User: The target is a TPR repeat-containing protein from Verrucomicrobiota: MESKMEFYELGNEALAVGELEKARFYYEKSVECDPSYFEGWQALAMAYYKLGEYEKAVNANKKAIELRPNDSMVWTSLSLAYIRMGNKIEAEKASLRARILSWKNKS

The starting binder is a nanobody, numbered sequentially along its chain: QVQLQESGGGLVQPGGSLRLSCAASGFTSDYFVMSWVRQAPGEGREWVSGIAKNTGVTDYADSVKGRFTIARDNVKNTLYLLMDSLKSDDTAVYYCAKFEITDDENGPPFIESWGQGTQVTVSS

Folding the sequences together gives this model.
Amino acid sequence: MESKMEFYELGNEALAVGELEKARFYYEKSVECDPSYFEGWQALAMAYYKLGEYEKAVNANKKAIELRPNDSMVWTSLSLAYIRMGNKIEAEKASLRARILSWKNKS
Amino acid sequence: QVQLQESGGGLVQPGGSLRLSCAASGFTSDYFVMSWVRQAPGEGREWVSGIAKNTGVTDYADSVKGRFTIARDNVKNTLYLLMDSLKSDDTAVYYCAKFEITDDENGPPFIESWGQGTQVTVSS
Repeated sequence: MESKMEFYELGNEALAVGELEKARFYYEKSVECDPSYFEGWQALAMAYYKLGEYEKAVNANKKAIELRPNDSMVWTSLSLAYIRMGNKIEAEKASLRARILSWKNKS
Repeated sequence: QVQLQESGGGLVQPGGSLRLSCAASGFTSDYFVMSWVRQAPGEGREWVSGIAKNTGVTDYADSVKGRFTIARDNVKNTLYLLMDSLKSDDTAVYYCAKFEITDDENGPPFIESWGQGTQVTVSS
């Protein structure tokens, strides 16, 4: 089992029992092992968001977007993090990208 | 309750112009984008253009760039699509869509609303 996947699974286990800070720690280890691991960055962004660490959630979502720029859900996650930061400008930009991509992916 | 109603469709010759309108009522969200989406007979829906409410940022499908202009009148709560240099390939039902981003941790992250559509026919 690759270390990135082991840490990702440990993060999921921690999340399932409500240990959100432990989940964040394991997801951080997952992307440290492999910075190209999309699932790790997506999970880390979600963990930061749930912990109220919105600036870090934005950065993690941006890393996931670099890996899969056409994934509409990551753009939606980015928008939600920006909303929580009060950054309406960037939230709306990310939402527009998410909607465009949602329609392109359906065709 | 959000209601979207499109109008302004019709029959035009190639090279002609039309202005579509989408009247919107019942808005409560501070964060939304609006789009025009079209569907030609027997085909899937195609995104045409979108605009962000607060920034005014716009984007267009490659097939309509330079010919179509999206705009929003915040006072009238109305979305427009100005269509110039129309081609037969633009023949479709045009739908107005609203995508609201909610700030509710316990609810869905967004709400999507659609109008009934307006027919645009480009025929020589």

Where do they meet?

Reply: On a mostly helical site. The binder's CDR1 and CDR2 loops gather around target Lys88, Ile89 and Glu92. CDR3 covers target Leu80 and Ile83 and forms salt bridges with Arg84 and Arg99, while the framework surrounds target Trp103. All structures and binding outcomes here are predictions from modeled complexes, not measurements.

User: With the start as the reference, what do Gly50 to Glu, Val57 to Met and Ile101 to Leu do?

Reply: They come out behind in the prediction. Binder Gly50 and Val57 only graze target Leu96, whereas Ile101 rests on target Ile83 and Ser95. The variant cannot be placed reliably, and no single mutation can be blamed.

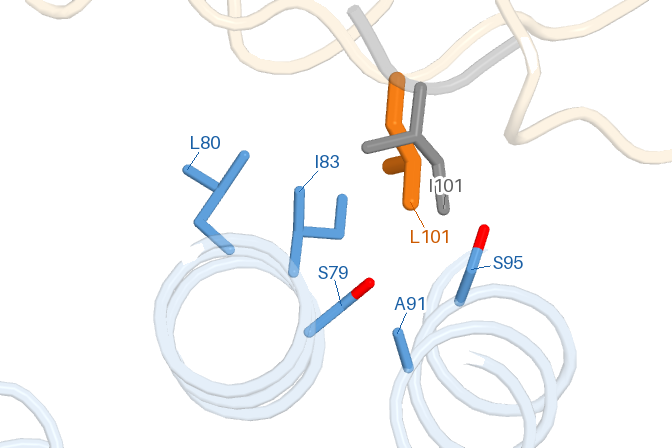
Ile101 to Leu, with the old side chain gray, the new one orange, and target residues including Ile83 and Ser95 blue. In every panel, a dashed line is a polar contact in that particular model; some don't hold up in repeat predictions, and the text doesn't count them.

User: What about Phe99 to Thr in CDR3?

Reply: Predicted binding is about unchanged. Either side chain lies against target Arg99. Binder Pro109 gains contact with target Thr76, and binder Phe110 with target Ser95, perhaps offsetting the missing ring.

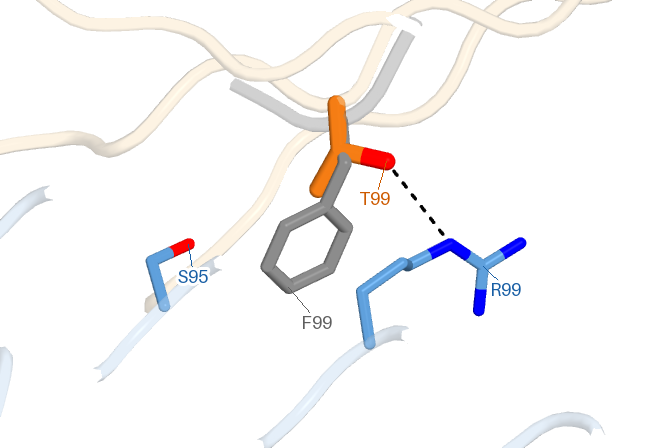
Phe99 to Thr beside target Ser95 and Arg99.

User: And Phe99 to Thr with Tyr31 to Val and Lys53 to Gly?

Reply: The score is about level, so the reference stays. Binder position 31 keeps target Lys88 but trades Ile83 for Glu92, and Thr99 still meets target Arg99. New backbone hydrogen bonds reach target Glu92 and Arg84, while binder Phe110 leaves target Thr76.

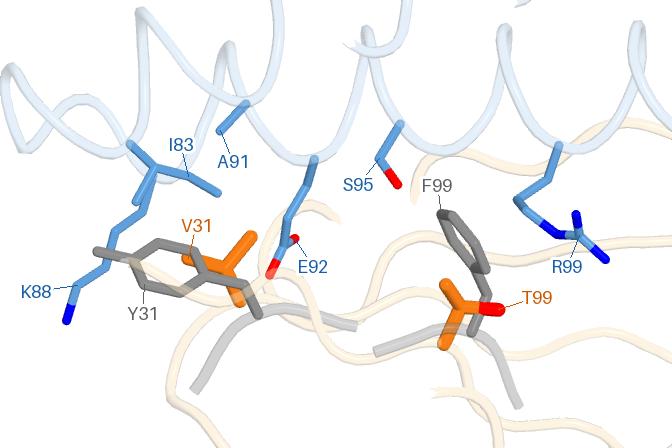
Tyr31 to Val and Phe99 to Thr, with target Lys88, Glu92 and Arg99.

User: How does Glu105 to Tyr fare?

Reply: It is predicted to weaken binding. This CDR3 glutamate forms a salt bridge with target Arg84, which neutral tyrosine cannot do. That may be the cost, though the variant's position is uncertain.

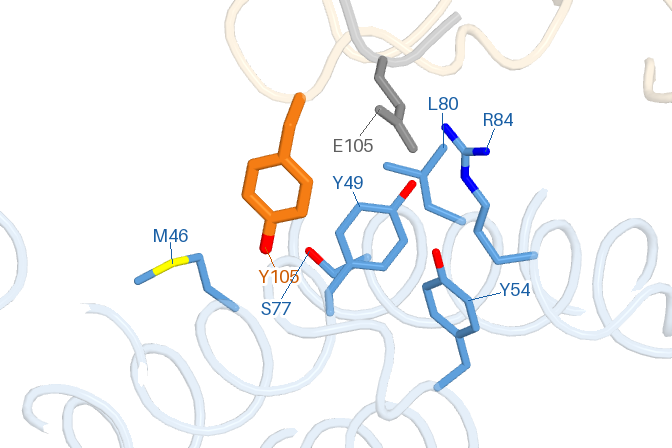
Glu105 to Tyr, overlaid on the reference pose near target Leu80 and Arg84.

User: What if the step is Ile101 to Trp?

Reply: The prediction is essentially a tie. Tryptophan keeps target Ile83 and Ser95, adds Ala91 and Glu92, and hydrogen-bonds to Ser79, while binder Glu105 stops resting against target Arg84. There seems to be room for bulk, but no net reward.

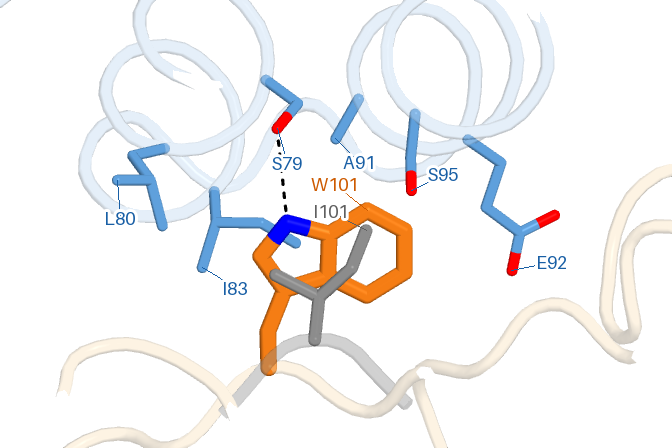
Ile101 to Trp among target Ser79, Ile83, Ala91 and Ser95.

User: And Asp30 to Ala in CDR1?

Reply: It is computed to be neutral. Both residues merely brush target Glu92, so little appears to be at stake in this pose.

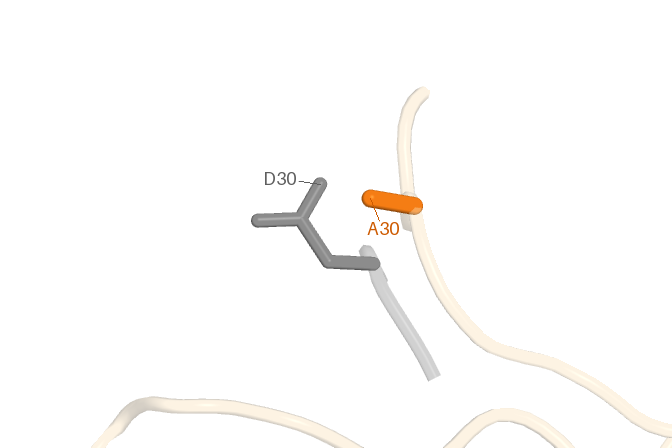
Asp30 to Ala, with no target residue near enough to draw.

User: Next door, Tyr31 to Arg?

Reply: That is predicted to destabilize the complex. Tyrosine leans on target Ile83 and Lys88. Arginine yields no dependable model, but a positive charge beside that lysine is a plausible liability.

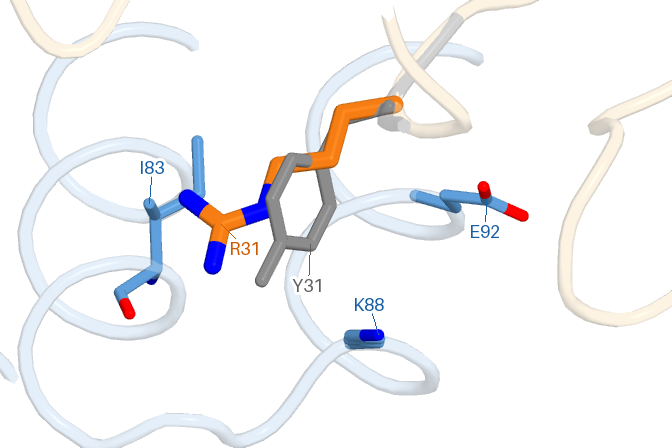
Tyr31 to Arg, overlaid on the reference pose by target Ile83, Lys88 and Glu92.

User: What happens with Ile101 to Gly?

Reply: It is inferior by the score. Glycine removes the side chain covering target Ile83 and Ser95 and may loosen CDR3, although the new arrangement is unresolved.

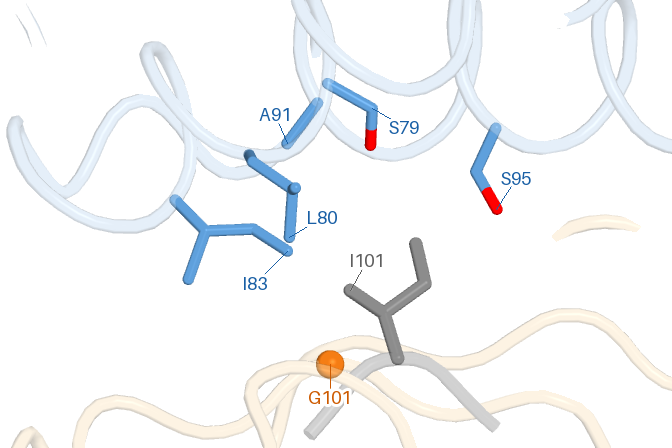
Ile101 to Gly near target Ile83 and Ser95.

User: Suppose Tyr31 to Asp, Phe32 to Arg and Asn54 to Arg come together?

Reply: The combination is computed to be unfavorable. It replaces both the tyrosine on target Ile83 and Lys88 and the asparagine that hydrogen-bonds to target Glu92, which binder Phe32 only skims. Without a trustworthy pose or separate variants, the cause stays open.

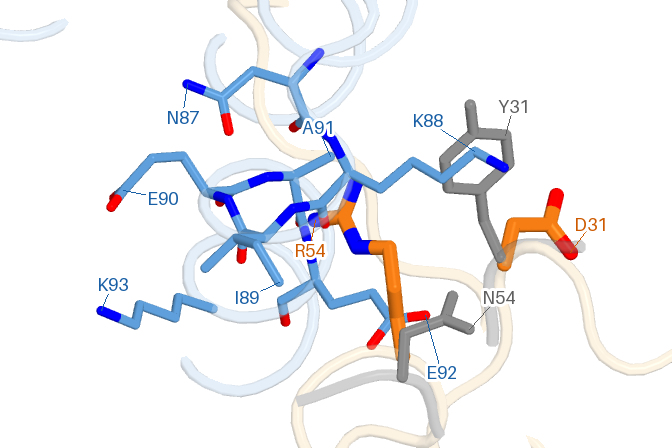
Tyr31 to Asp and Asn54 to Arg, overlaid on the reference pose near target Lys88 and Glu92.

User: What does Thr55 to Ser do in CDR2?

Reply: It comes out ahead in the prediction and becomes the reference. Serine stays on target Ile89 but gives up a backbone hydrogen bond to Glu92. That glutamate now bonds to the backbone of binder Phe32 and touches binder Val33. Dropping a methyl group may let the loops settle differently around it.

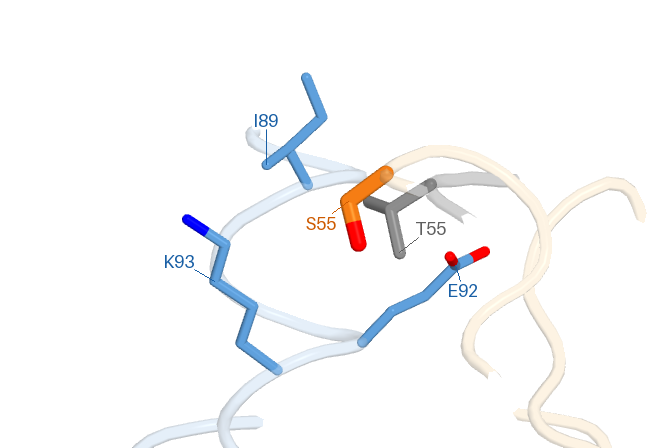
Thr55 to Ser beside target Ile89, Glu92 and Lys93.

User: With Ser55 in place, how is Phe99 to Thr?

Reply: Here it is predicted to weaken binding. Phenylalanine now touches target Ser95 and Arg99, and threonine keeps only the arginine. Elsewhere, contacts with target Lys93 and Ile100 disappear while others form. The same mutation is neutral in the starting binder, so its effect seems to depend on context.

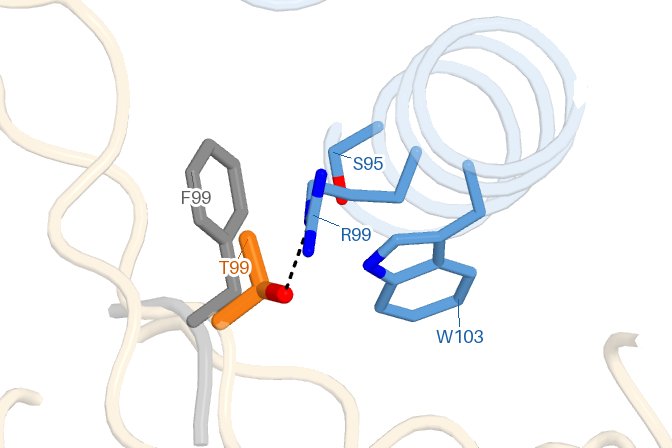
Phe99 to Thr with target Ser95, Arg99 and Trp103.

User: And Tyr31 to Val, Val57 to Ile and Glu105 to Pro?

Reply: Predicted binding hardly moves, and the reference holds. Valine adds target Ile83 and Glu92 to the Lys88 contact, isoleucine stays on target Lys93, and proline, like the glutamate here, scarcely reaches target Arg84. New salt bridges from binder Asp30 and Asp103 to target Lys88 and Arg84 bring no evident net gain.

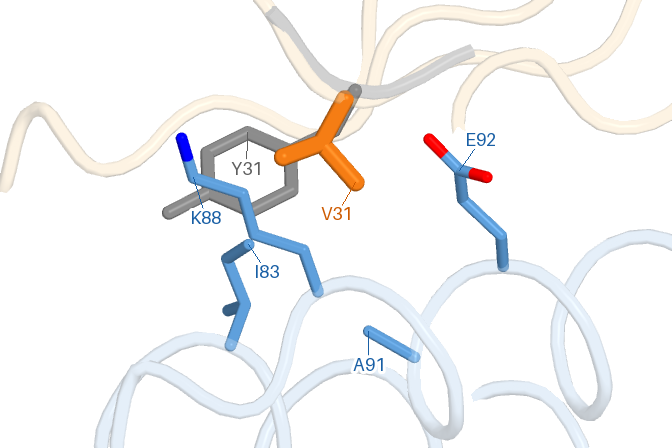
Tyr31 to Val near target Ile83, Lys88 and Glu92.

User: What of Ser55 to Phe, Asp59 to Lys and Asp103 to Gly?

Reply: They fall far behind in the prediction. The original residues meet target Ile89, Ile100 and Arg84, respectively, and the variant has no reliable placement. Removing acids and adding lysine may suit this basic surface poorly, or phenylalanine may crowd CDR2.

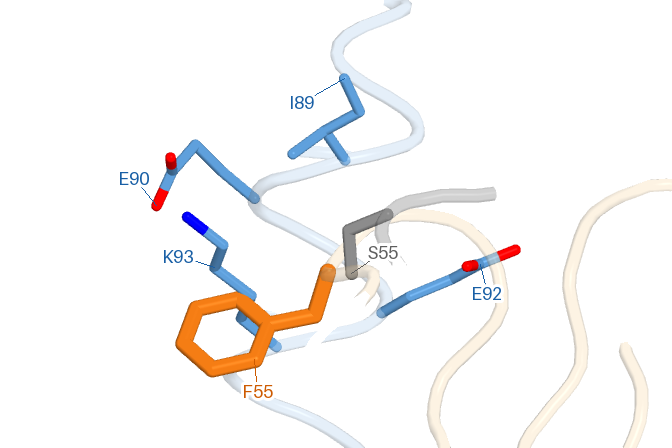
Ser55 to Phe, overlaid on the reference pose by target Ile89 and Glu92.

User: How about Phe32 to Tyr, Glu105 to Pro and Phe110 to Ile?

Reply: This step is predicted to destabilize the complex greatly. In the reference, binder Phe32 bonds through its backbone to target Glu92, Glu105 is marginal, and Phe110 covers target Thr76 and Leu80. Losing that last ring could matter, but it is not isolated and the new contacts are unknown.

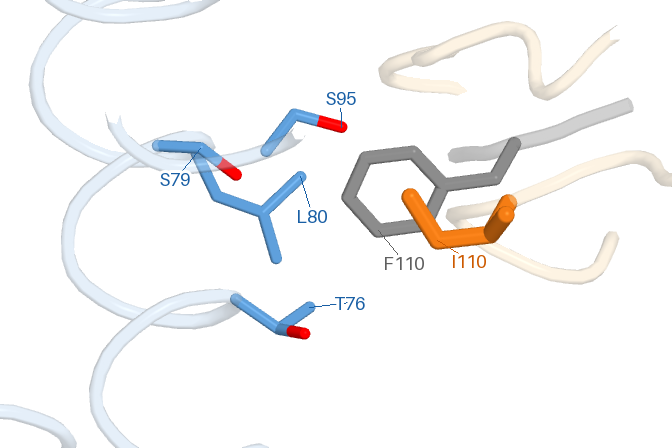
Phe110 to Ile among target Thr76, Ser79, Leu80 and Ser95.

User: And Ile101 to Asp?

Reply: It is computed to be strongly unfavorable. Isoleucine sits against target Ile83, Glu92 and Ser95. No clear pose emerges, but aspartate would probably bury a negative charge beside a hydrophobic residue and another acid.

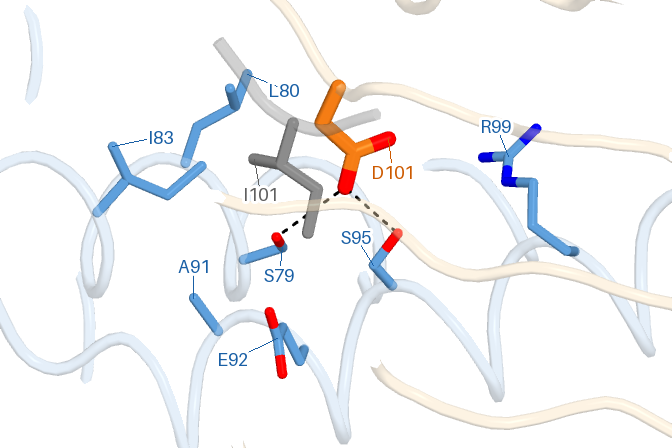
Ile101 to Asp near target Ile83, Glu92 and Ser95.

User: What does Asn54 to Asp do?

Reply: The variant is inferior by the score. Aspartate gains a salt bridge to target Lys88, but replaces a hydrogen-bond donor to target Glu92 with a like charge. Binder Phe32 and Lys53 also lose their backbone bonds to that glutamate, suggesting this network outweighs the new ion pair.

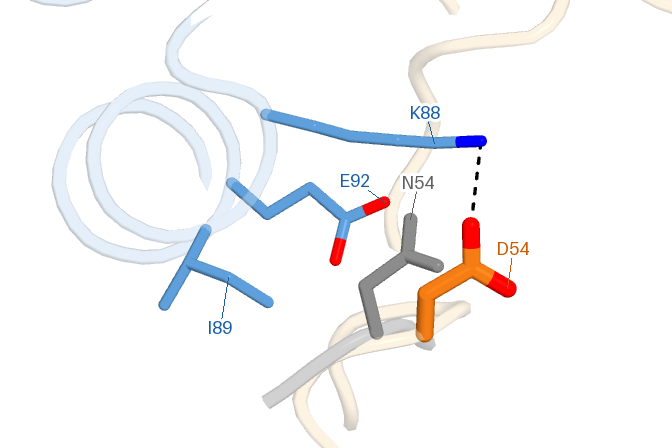
Asn54 to Asp beside target Lys88, Ile89 and Glu92.

User: What about combining Tyr31 to Val, Phe32 to Tyr and Phe99 to Thr?

Reply: Together they are predicted to strengthen binding, and all join Ser55 in the reference. Valine reaches target Ile83 and Glu92 as well as Lys88, tyrosine keeps the backbone bond to target Glu92, and threonine retains target Arg99 but not Ser95. Binder Asp30 pairs with target Lys88, amid other gains and losses. Each mutation also appears in steps that bring no improvement, so none earns the credit alone.

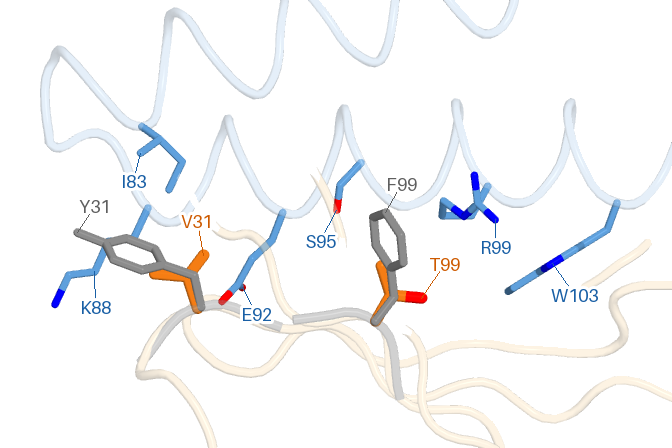
Tyr31 to Val and Phe99 to Thr, with target Ile83, Lys88, Glu92 and Arg99.

User: From there, Val31 to Ala?

Reply: Alanine is superior by the score and is carried forward. It keeps target Lys88 and Glu92 and lets go of Ile83. The contacts do not explain the gain.

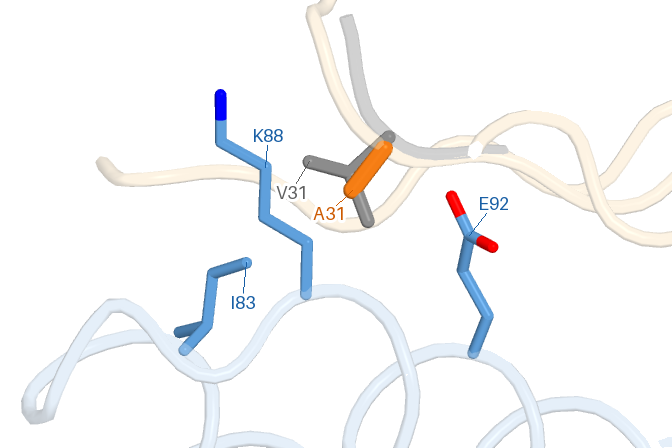
Val31 to Ala by target Ile83, Lys88 and Glu92.

User: And Ala52 to Phe in CDR2?

Reply: It is predicted to stabilize the complex and enters the reference. Alanine touches only target Glu92, whereas the ring extends to Lys93 and Leu96. Covering the leucine and the lysine's hydrocarbon stem probably helps, even though binder Ser35 loses contact with target Trp103.

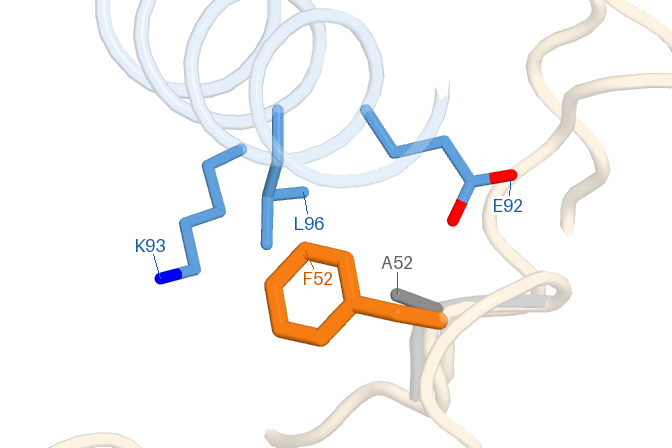
Ala52 to Phe with target Glu92, Lys93 and Leu96.

User: Which design is best overall?

Reply: The one carrying Ala31, Tyr32, Phe52, Ser55 and Thr99, which comes out far ahead of the start in the prediction and has a confidently modeled interface: QVQLQESGGGLVQPGGSLRLSCAASGFTSDAYVMSWVRQAPGEGREWVSGIFKNSGVTDYADSVKGRFTIARDNVKNTLYLLMDSLKSDDTAVYYCAKTEITDDENGPPFIESWGQGTQVTVSS

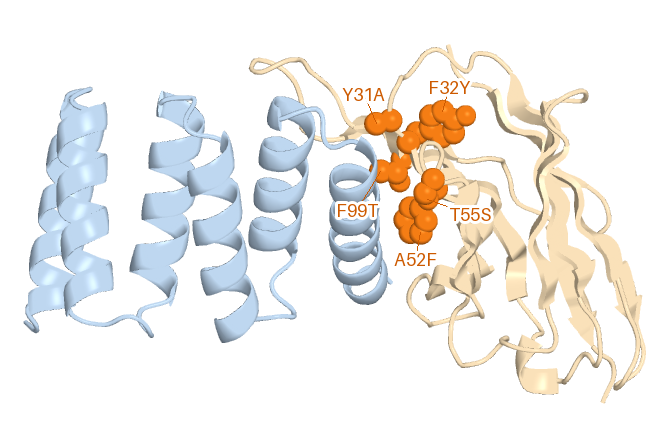
The whole complex, with the target pale blue, the binder pale orange and side chains that differ from the start as orange spheres.

User: What does this target want from a binder?

Reply: The predictions favor hydrogen bonds around target Glu92, supplied by the CDR1 and CDR2 backbones and a neutral Asn54. Nearby, they favor small side chains at binder positions 31 and 55, and an aromatic at 52 that reaches target Leu96.

In CDR3, they favor a substantial hydrophobic residue at 101 over target Ile83, with isoleucine and tryptophan about equal. The best model also keeps binder Pro109 and Phe110 on target Thr76, and framework Val37, Trp47 and Trp114 around target Trp103. Acids complement the basic residues: binder Asp30 meets target Lys88, binder Asp103 and Glu105 meet target Arg84, and binder Glu112 meets target Arg99.

The predictions disfavor aspartate at binder positions 54 or 101, both near target Glu92, along with glycine at 101, arginine at 31 and tyrosine at 105. Binder Thr99 comes out ahead only alongside the changes at both 31 and 32, and extra contacts alone are no guarantee of better predicted binding.